User: A loop tryptophan marks this site on 2-amino-4-hydroxy-6-hydroxymethyldihydropteridine pyrophosphokinase. The binder is a nanobody, and numbering is sequential along each chain.

Target: MIHTAYIALGSNLGDRQANLLDAIARIGGLGGVKRVSSWYETEPVEMTDQPWFVNAALELSTNLEPIALLRGLLRVEQAMGRHREIPKGPRNIDLDLLLFDNEVINTPELTLPHPEMHNRGFVLAPLAEIAPDAVHPLLRKTASTLLETLIDPAEVRRVPPSVE

Starting binder: QVQLVESGGGLVQAGGSLRLSCAASGFTFRIIIMGWYRQAPGKQRELVAAILDSGTKFYADFVKGRFTISRGNAKNTVYLQMNSLSVEDTAVYYCATRLVREGDVGATKYWGQGTQVTVSS

This is the structural model for those sequences.
């Protein structure tokens, strides 16, 4: 069976864009990468003296079940030699599973929809770019609506794309 | 055996244009990303542009709309159209690709030999 998943990507250590491209390539081993957002630069929210993030979202077509996909994403982070020297500090790659079809899961290992996605401008902006009509199955709102109604967004700006 | 063959480099006056080409062969895995990197003397190799098998394109900030990456019909060829070149664009340009096998997250990166681009003022 083929499923649709949405994944958030972030990096604020090293060559941030190269890290995101490396992660995207590796995620291609977990399914078909259908869409990838522009890069977004975002202000770090928890430790403000660290470098800004580059963030993106991607749509994955996969035959993996949700827990297998999560474990695959963890393997991508490990293969990239994930470095988190300080809790909530700079890191070369973060991958978060946001949505998986319309599933609602609440287990110790996996919570879907991602429990913080609706509060995060750095998640919602790139997600709404590629999937404005994707519905949060608990809040019953689209990604675009969640973005429009976000109460206290950290600064998020789209890195200007080359004309296409 | 994976091979990447670049062509199209050369000497050009500032303001001019070049078109780089890269053809990949010798692989049995799926190509996920093809792209261009460059290395100027004394500098580290840096991303210029990349294109996914989905057609999604990425450009470095310094490109500023001057370059366009595209994929050939066979999907194993990538082009870089470089317009409005300046002396700061002088570098060796390398084609790169990333291959991945289904179920495997160990994407291997392969490089071409590079093609020199020299922009004279």
């Amino acid at each position: 069976m083929i499923h649709t998943a949405y994944i958030a990507l972030g990096s604020n250590l090293g060559d941030r864009q190269a890290n995101l491209l490396d992660a995207i390539a590796r995620i291609g081993g977990l399914g078909g990468v259908k869409r990838v957002s522009s890069w977004y630069e975002t202000e770090p929210v928890e430790m403000t003296d660290q470098p800004w993030f580059v963030n993106a979202a991607l749509e994955l077509s996969t035959n993996l079940e949700p827990i297998a996909l999560l474990r695959g994403l963890l393997r991508v982070e490990q293969a990239m030699g994930r470095h988190r020297e300080i809790p909530k500090g700079p890191r070369n790659i973060d991958l978060d599973l946001l949505l998986f079809d319309n599933e609602v899961i609440n287990t110790p290992e996996l919570t879907l929809p991602h429990p913080e996605m609706h509060n995060r401008g750095f998640v919602l902006a790139p997600l709404a770019e590629i999937a404005p009509d994707a519905v949060h199955p608990l809040l019953r709102k689209t990604a675009s609506t969640l973005l429009e109604t976000l109460i206290d967004p950290a600064e998020v700006r789209r890195v200007p794309p080359s004309v296409e | 055996q994976v091979q990447l063959v670049e062509s199209g480099g050369g000497l050009v006056q500032a303001g001019g244009s070049l078109r780089l080409s890269c053809a990949a062969s010798g692989f049995t895995f799926r190509i996920i990303i093809m792209g261009w990197y460059r290395q100027a003397p004394g500098k580290q190799r840096e991303l210029v542009a990349a294109i996914l098998d989905s057609g999604t394109k990425f450009y470095a900030d310094f490109v500023k709309g001057r370059f366009t990456i595209s994929r050939g019909n066979a999907k194993n060829t990538v082009y870089l159209q470089m317009n409005s070149l300046s002396v700061e664009d002088t570098a060796v340009y390398y084609c790169a690709t990333r291959l991945v096998r289904e179920g495997d997250v160990g994407a291997t990166k392969y490089w071409g030999q590079g093609t020199q681009v020299t922009v004279s003022s």

How do they meet?

Model: Structures and outcomes here all come from computed models, not measurements. The binder's Phe58, in CDR2, rests against that tryptophan, target Trp39, while CDR1 and CDR3 cover the helix carrying target Ala25. Each round is compared with the reference, the best design so far.

User: Is T56V/F58M/E102S a stronger or weaker binder than the start?

Model: Predicted weaker. Met58 keeps the ring's partners, target Leu21, Val36 and Trp39, and adds Ile24. Binder Val56 meets target Val36, which binder Leu52 leaves, and position 102 stays peripheral. A flexible chain may replace the ring poorly, though no swap is isolated.

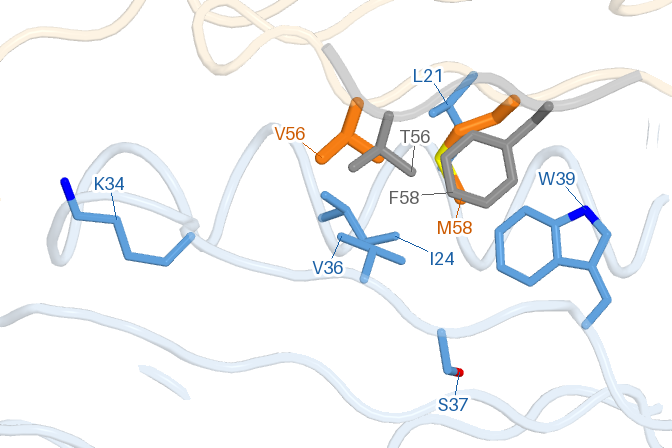
F58M and T56V near target Leu21, Val36 and Trp39, with old side chains gray, new ones orange and target residues blue. Here and below, any dashes link polar atoms that lie close in one sampled model; a bond that most other predictions lack is treated as absent in the text.

User: How does R30H/F58L alter recognition of the target?

Model: Predicted recognition worsens sharply. In CDR1, His30 loses arginine's hydrogen bond to the target's Gly28 backbone. Binder Leu58 keeps only target Trp39. Both may lack the reach.

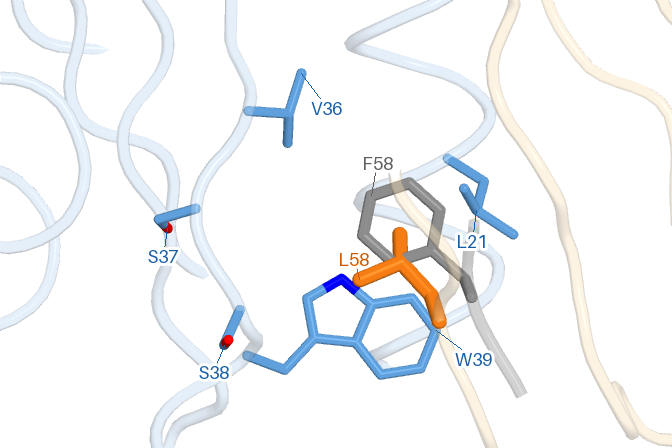
F58L near target Leu21, Val36 and Trp39.

User: Does F58Y/R98Y/G106D hurt or help binding?

Model: It helps in the prediction and becomes the reference. Binder Tyr58 keeps a ring against target Leu21 and Trp39 and adds a hydrogen bond to the Ser37 backbone. In CDR3, Asp106 forms a salt bridge with target Arg26, which glycine only grazes. Tyr98 gives up a salt bridge to target Asp22 but still lies against it.

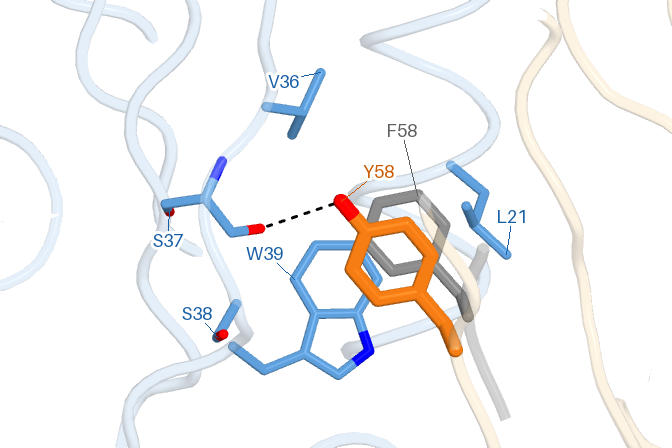
F58Y near target Leu21, Ser37 and Trp39.

User: Is Y58I/R101T/V105A stronger or weaker than this reference?

Model: Far weaker, as modelled. Binder Ile58 loses the hydrogen bond and retains only target Trp39. In CDR3, Ala105 hardly reaches target Leu30, Arg75 and Val76, where valine nestles, and position 101 remains marginal. Lost nonpolar contact is the likely cost.

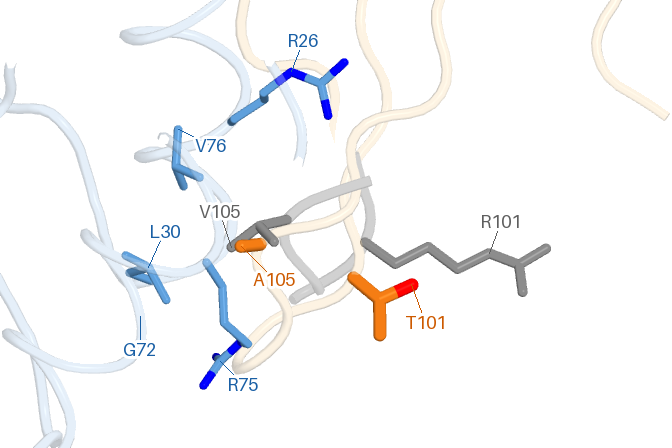
V105A and R101T, with target Leu30, Arg75 and Val76.

User: What does Y59Q/Y98N do to recognition?

Model: It worsens in the model. Binder Gln59 still touches target Ser162, but the shorter Asn98 loses target Asp22, keeping Ala25. Either missing ring could be responsible.

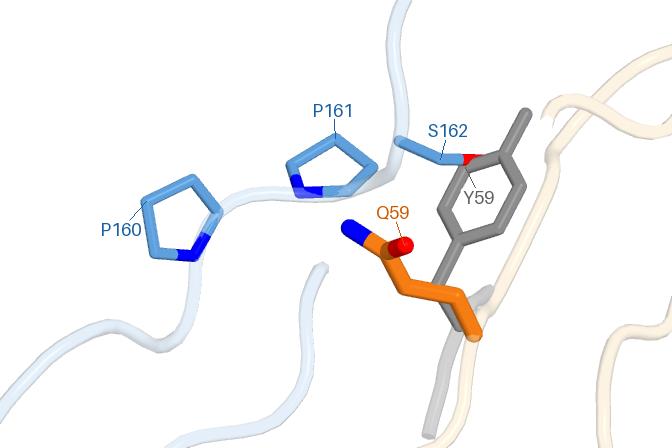
Y59Q near target Pro161 and Ser162.

User: Say whether Y58F/A107L hurts or helps.

Model: Neither: predicted binding is about level, so the reference stays. Binder Phe58 loses the bond to target Ser37, while CDR3's Leu107 reaches target Asp22 and binder Lys109 forms a salt bridge with it. Gains and losses may cancel.

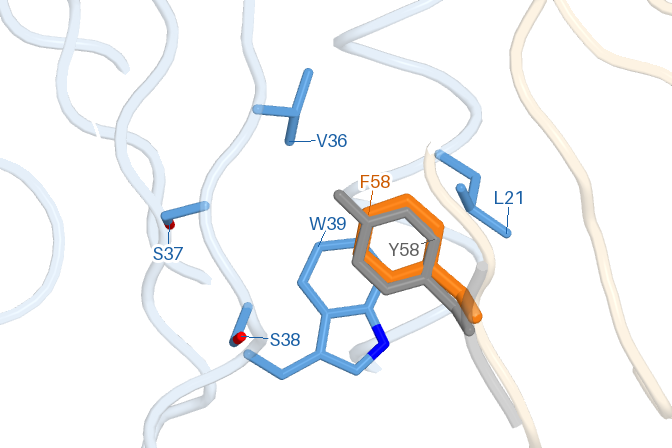
Y58F near target Val36, Ser37 and Trp39.

User: Is Y98R alone stronger or weaker?

Model: Predicted weaker, despite restoring the salt bridge to target Asp22. Binder Leu47 and Ala50 lose target Leu21, and binder Ile33 loses target Ile24. Tyrosine seems to seat the surrounding nonpolar surface better, outweighing the charge pair.

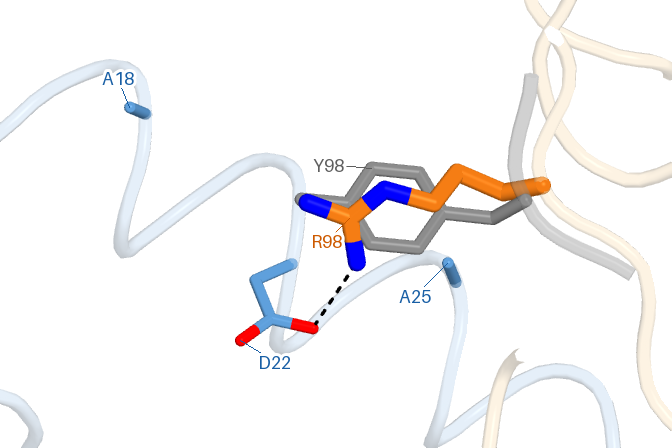
Y98R near target Asp22 and Ala25.

User: How does Y58F/G103A/A107G change recognition?

Model: Computed recognition worsens. Binder Ala103 preserves the backbone hydrogen bond to target Gly29. However, Phe58 again lacks the bond to target Ser37, and Gly107, having no side chain, scarcely meets target Arg26.

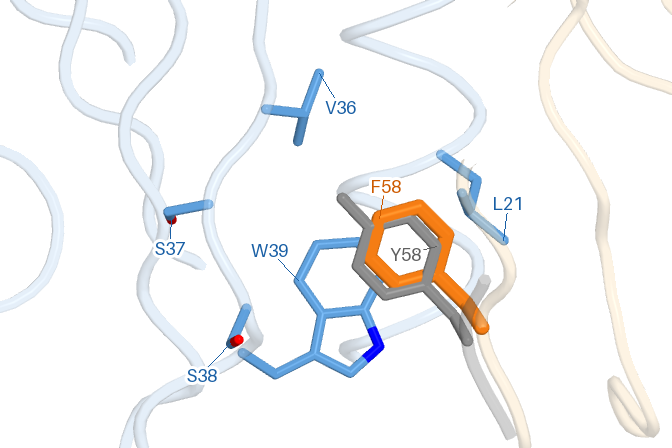
Y58F beside target Leu21, Ser37 and Trp39.

User: Does A50L/Y58H hurt or help?

Model: It hurts predicted binding. In CDR2, Leu50 touches target Leu21 as alanine does, while His58 holds only target Trp39. A smaller, more polar ring apparently cannot span this patch.

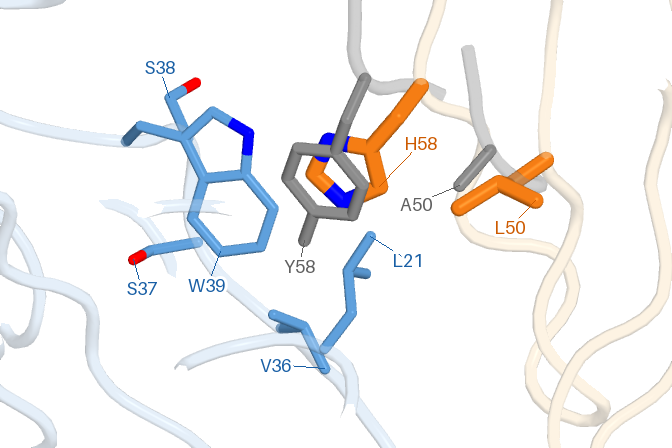
Y58H and A50L near target Leu21 and Trp39.

User: Is A50K/L52M/D53Y stronger or weaker?

Model: Far weaker by prediction, with no reliable placement of the binder, so new contacts are unknown. In the reference, binder Ala50 and Leu52 meet target Leu21 and Val36. Burying a lysine there is one plausible problem.

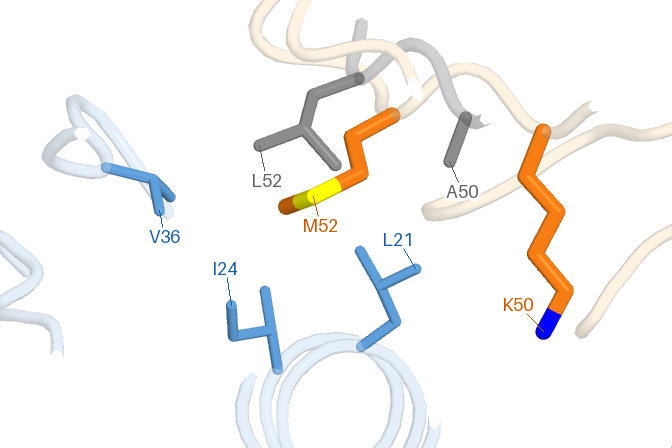
L52M and A50K, with target Leu21, Ile24 and Val36.

User: How does V105N alter recognition?

Model: It worsens greatly in the model. Binder Asn105 leaves the pocket of target Leu30, Arg75 and Val76, and CDR3's backbone bonds to target Arg26 and Gly29 disappear. A polar amide probably suits this largely nonpolar spot badly, unanchoring the loop.

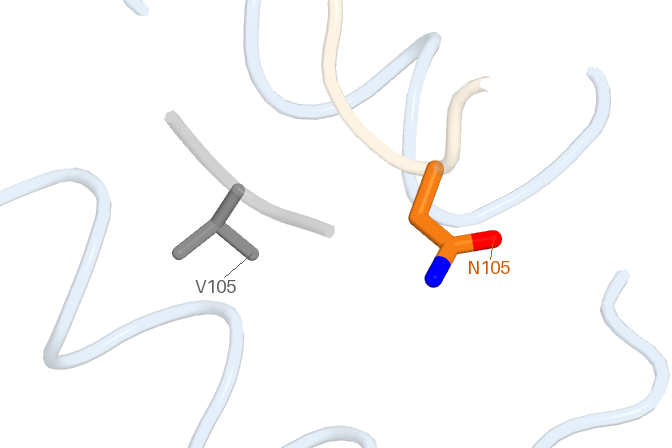
V105N, with the old binder laid onto the new pose and no target residue close enough to draw.

User: Say whether L52R/Y58R hurts or helps.

Model: It hurts predicted binding severely, and the model finds no trustworthy arrangement. Two positive charges replace side chains covering target Val36, Leu21 and Trp39, a greasy surface unlikely to welcome them.

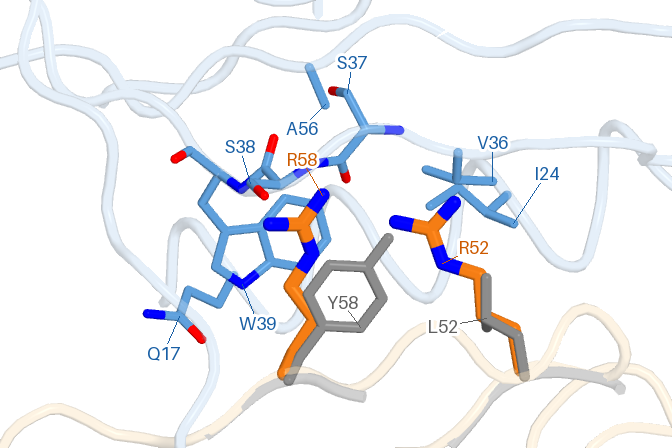
Y58R and L52R laid onto the earlier design's pose, near target Val36 and Trp39.

User: Is D53Y/Y58L/D106M stronger or weaker?

Model: Expected to be weaker. Binder Tyr53 finds no lasting partner, Leu58 retains only target Trp39, and uncharged Met106 forfeits the salt bridge to target Arg26. A new backbone bond from binder Leu47 to target Asp15 apparently cannot compensate.

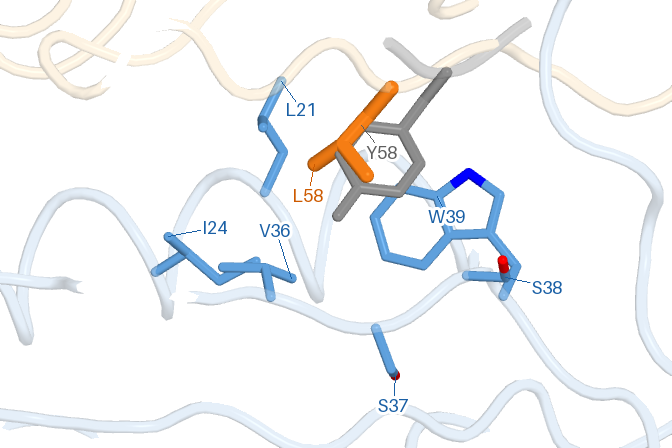
Y58L near target Leu21, Ser37 and Trp39.

User: What does V105W do to recognition?

Model: Predicted recognition worsens drastically. Binder Trp105 touches target Leu30 and Arg75 but misses Val76, and the backbone bonds to target Arg26 and Gly29 are lost. The bulky ring probably displaces the loop, so size seems to matter alongside hydrophobicity.

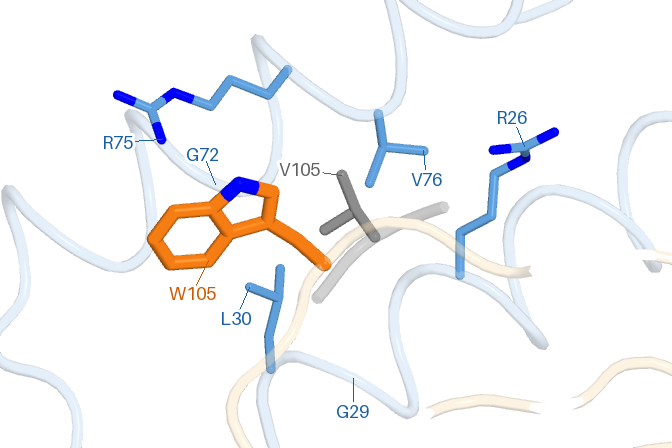
V105W near target Leu30, Arg75 and Val76.

User: Does S54I hurt or help?

Model: It helps predicted binding and joins the reference. In CDR2, serine only brushes target Lys34, whereas isoleucine lies against Arg35 on the same strand, plausibly using the nonpolar part of that residue.

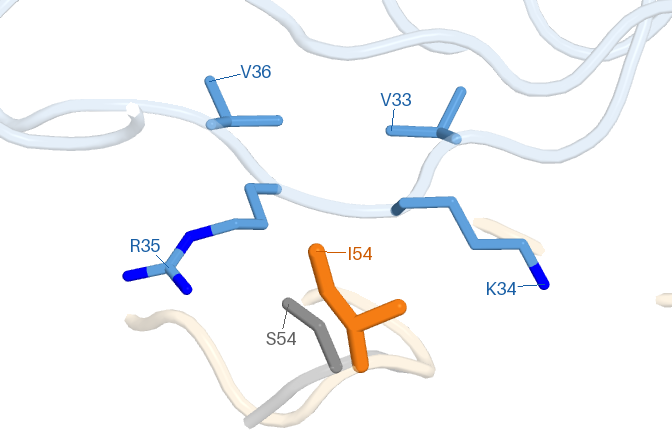
S54I near target Val33, Lys34 and Arg35.

User: Is L99E/A107P stronger or weaker?

Model: Predicted stronger, and both swaps carry forward. Binder Pro107 adds target Ala25 to alanine's contact with Arg26, and may stiffen CDR3. Binder position 99 has no persistent contact before or after, though an indirect contribution remains possible.

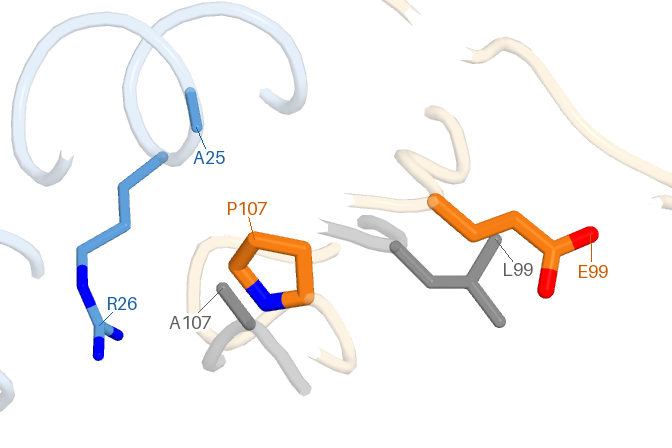
A107P and L99E, with target Ala25 and Arg26.

User: How does G103S alter recognition?

Model: It is essentially unchanged in the model, so the reference keeps glycine. The bond to target Gly29 runs between backbones, and serine makes it too.

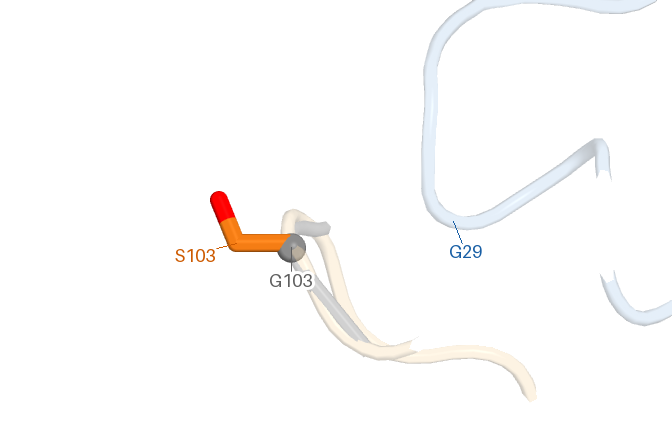
G103S beside target Gly29.

User: Say whether I54S/Y58F/P107V hurts or helps.

Model: It hurts predicted binding heavily. Binder Ser54 gives up isoleucine's hold, which by now spans target Val33, Lys34 and Arg35. Binder Phe58 loses the bond to target Ser37, and Val107 keeps proline's partners without its rigidity. Their shares cannot be separated.

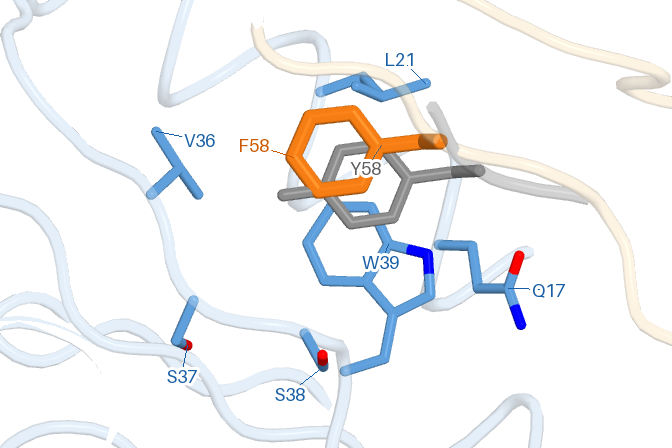
Y58F near target Leu21, Ser37 and Trp39.

User: Which design is best overall?

Model: The one carrying S54I/F58Y/R98Y/L99E/G106D/A107P. Its interface is confidently modelled, and it is predicted to bind far better than the start.

Final binder: QVQLVESGGGLVQAGGSLRLSCAASGFTFRIIIMGWYRQAPGKQRELVAAILDIGTKYYADFVKGRFTISRGNAKNTVYLQMNSLSVEDTAVYYCATYEVREGDVDPTKYWGQGTQVTVSS

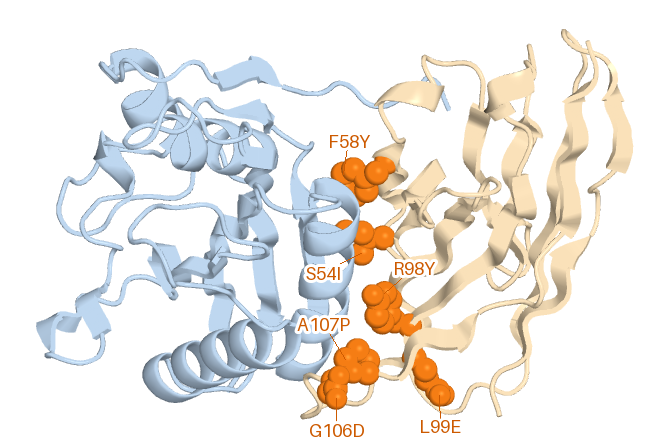
The final complex, target pale blue and binder pale orange, with side chains that differ from the start as orange spheres.

User: What does this target want from a binder?

Model: The predictions favor two anchors. One is a compact nonpolar side chain, valine, at binder position 105, against target Leu30, Arg75 and Val76. The other is an aromatic ring at binder 58, spanning target Leu21 and Trp39. Tyrosine there adds a bond to target Ser37, although its advantage over phenylalanine is never isolated.

Around these, single swaps support binder Ile54 on the target strand and binder Tyr98 over target Asp22 and Ala25. Binder Asp106 and Pro107, both meeting target Arg26, are favored as parts of combinations.

The predictions argue against polar or bulky residues at binder 105. Combined swaps also caution against shrinking that valine, putting aliphatic residues or histidine at 58, and aiming positive charges at target Leu21 and Val36.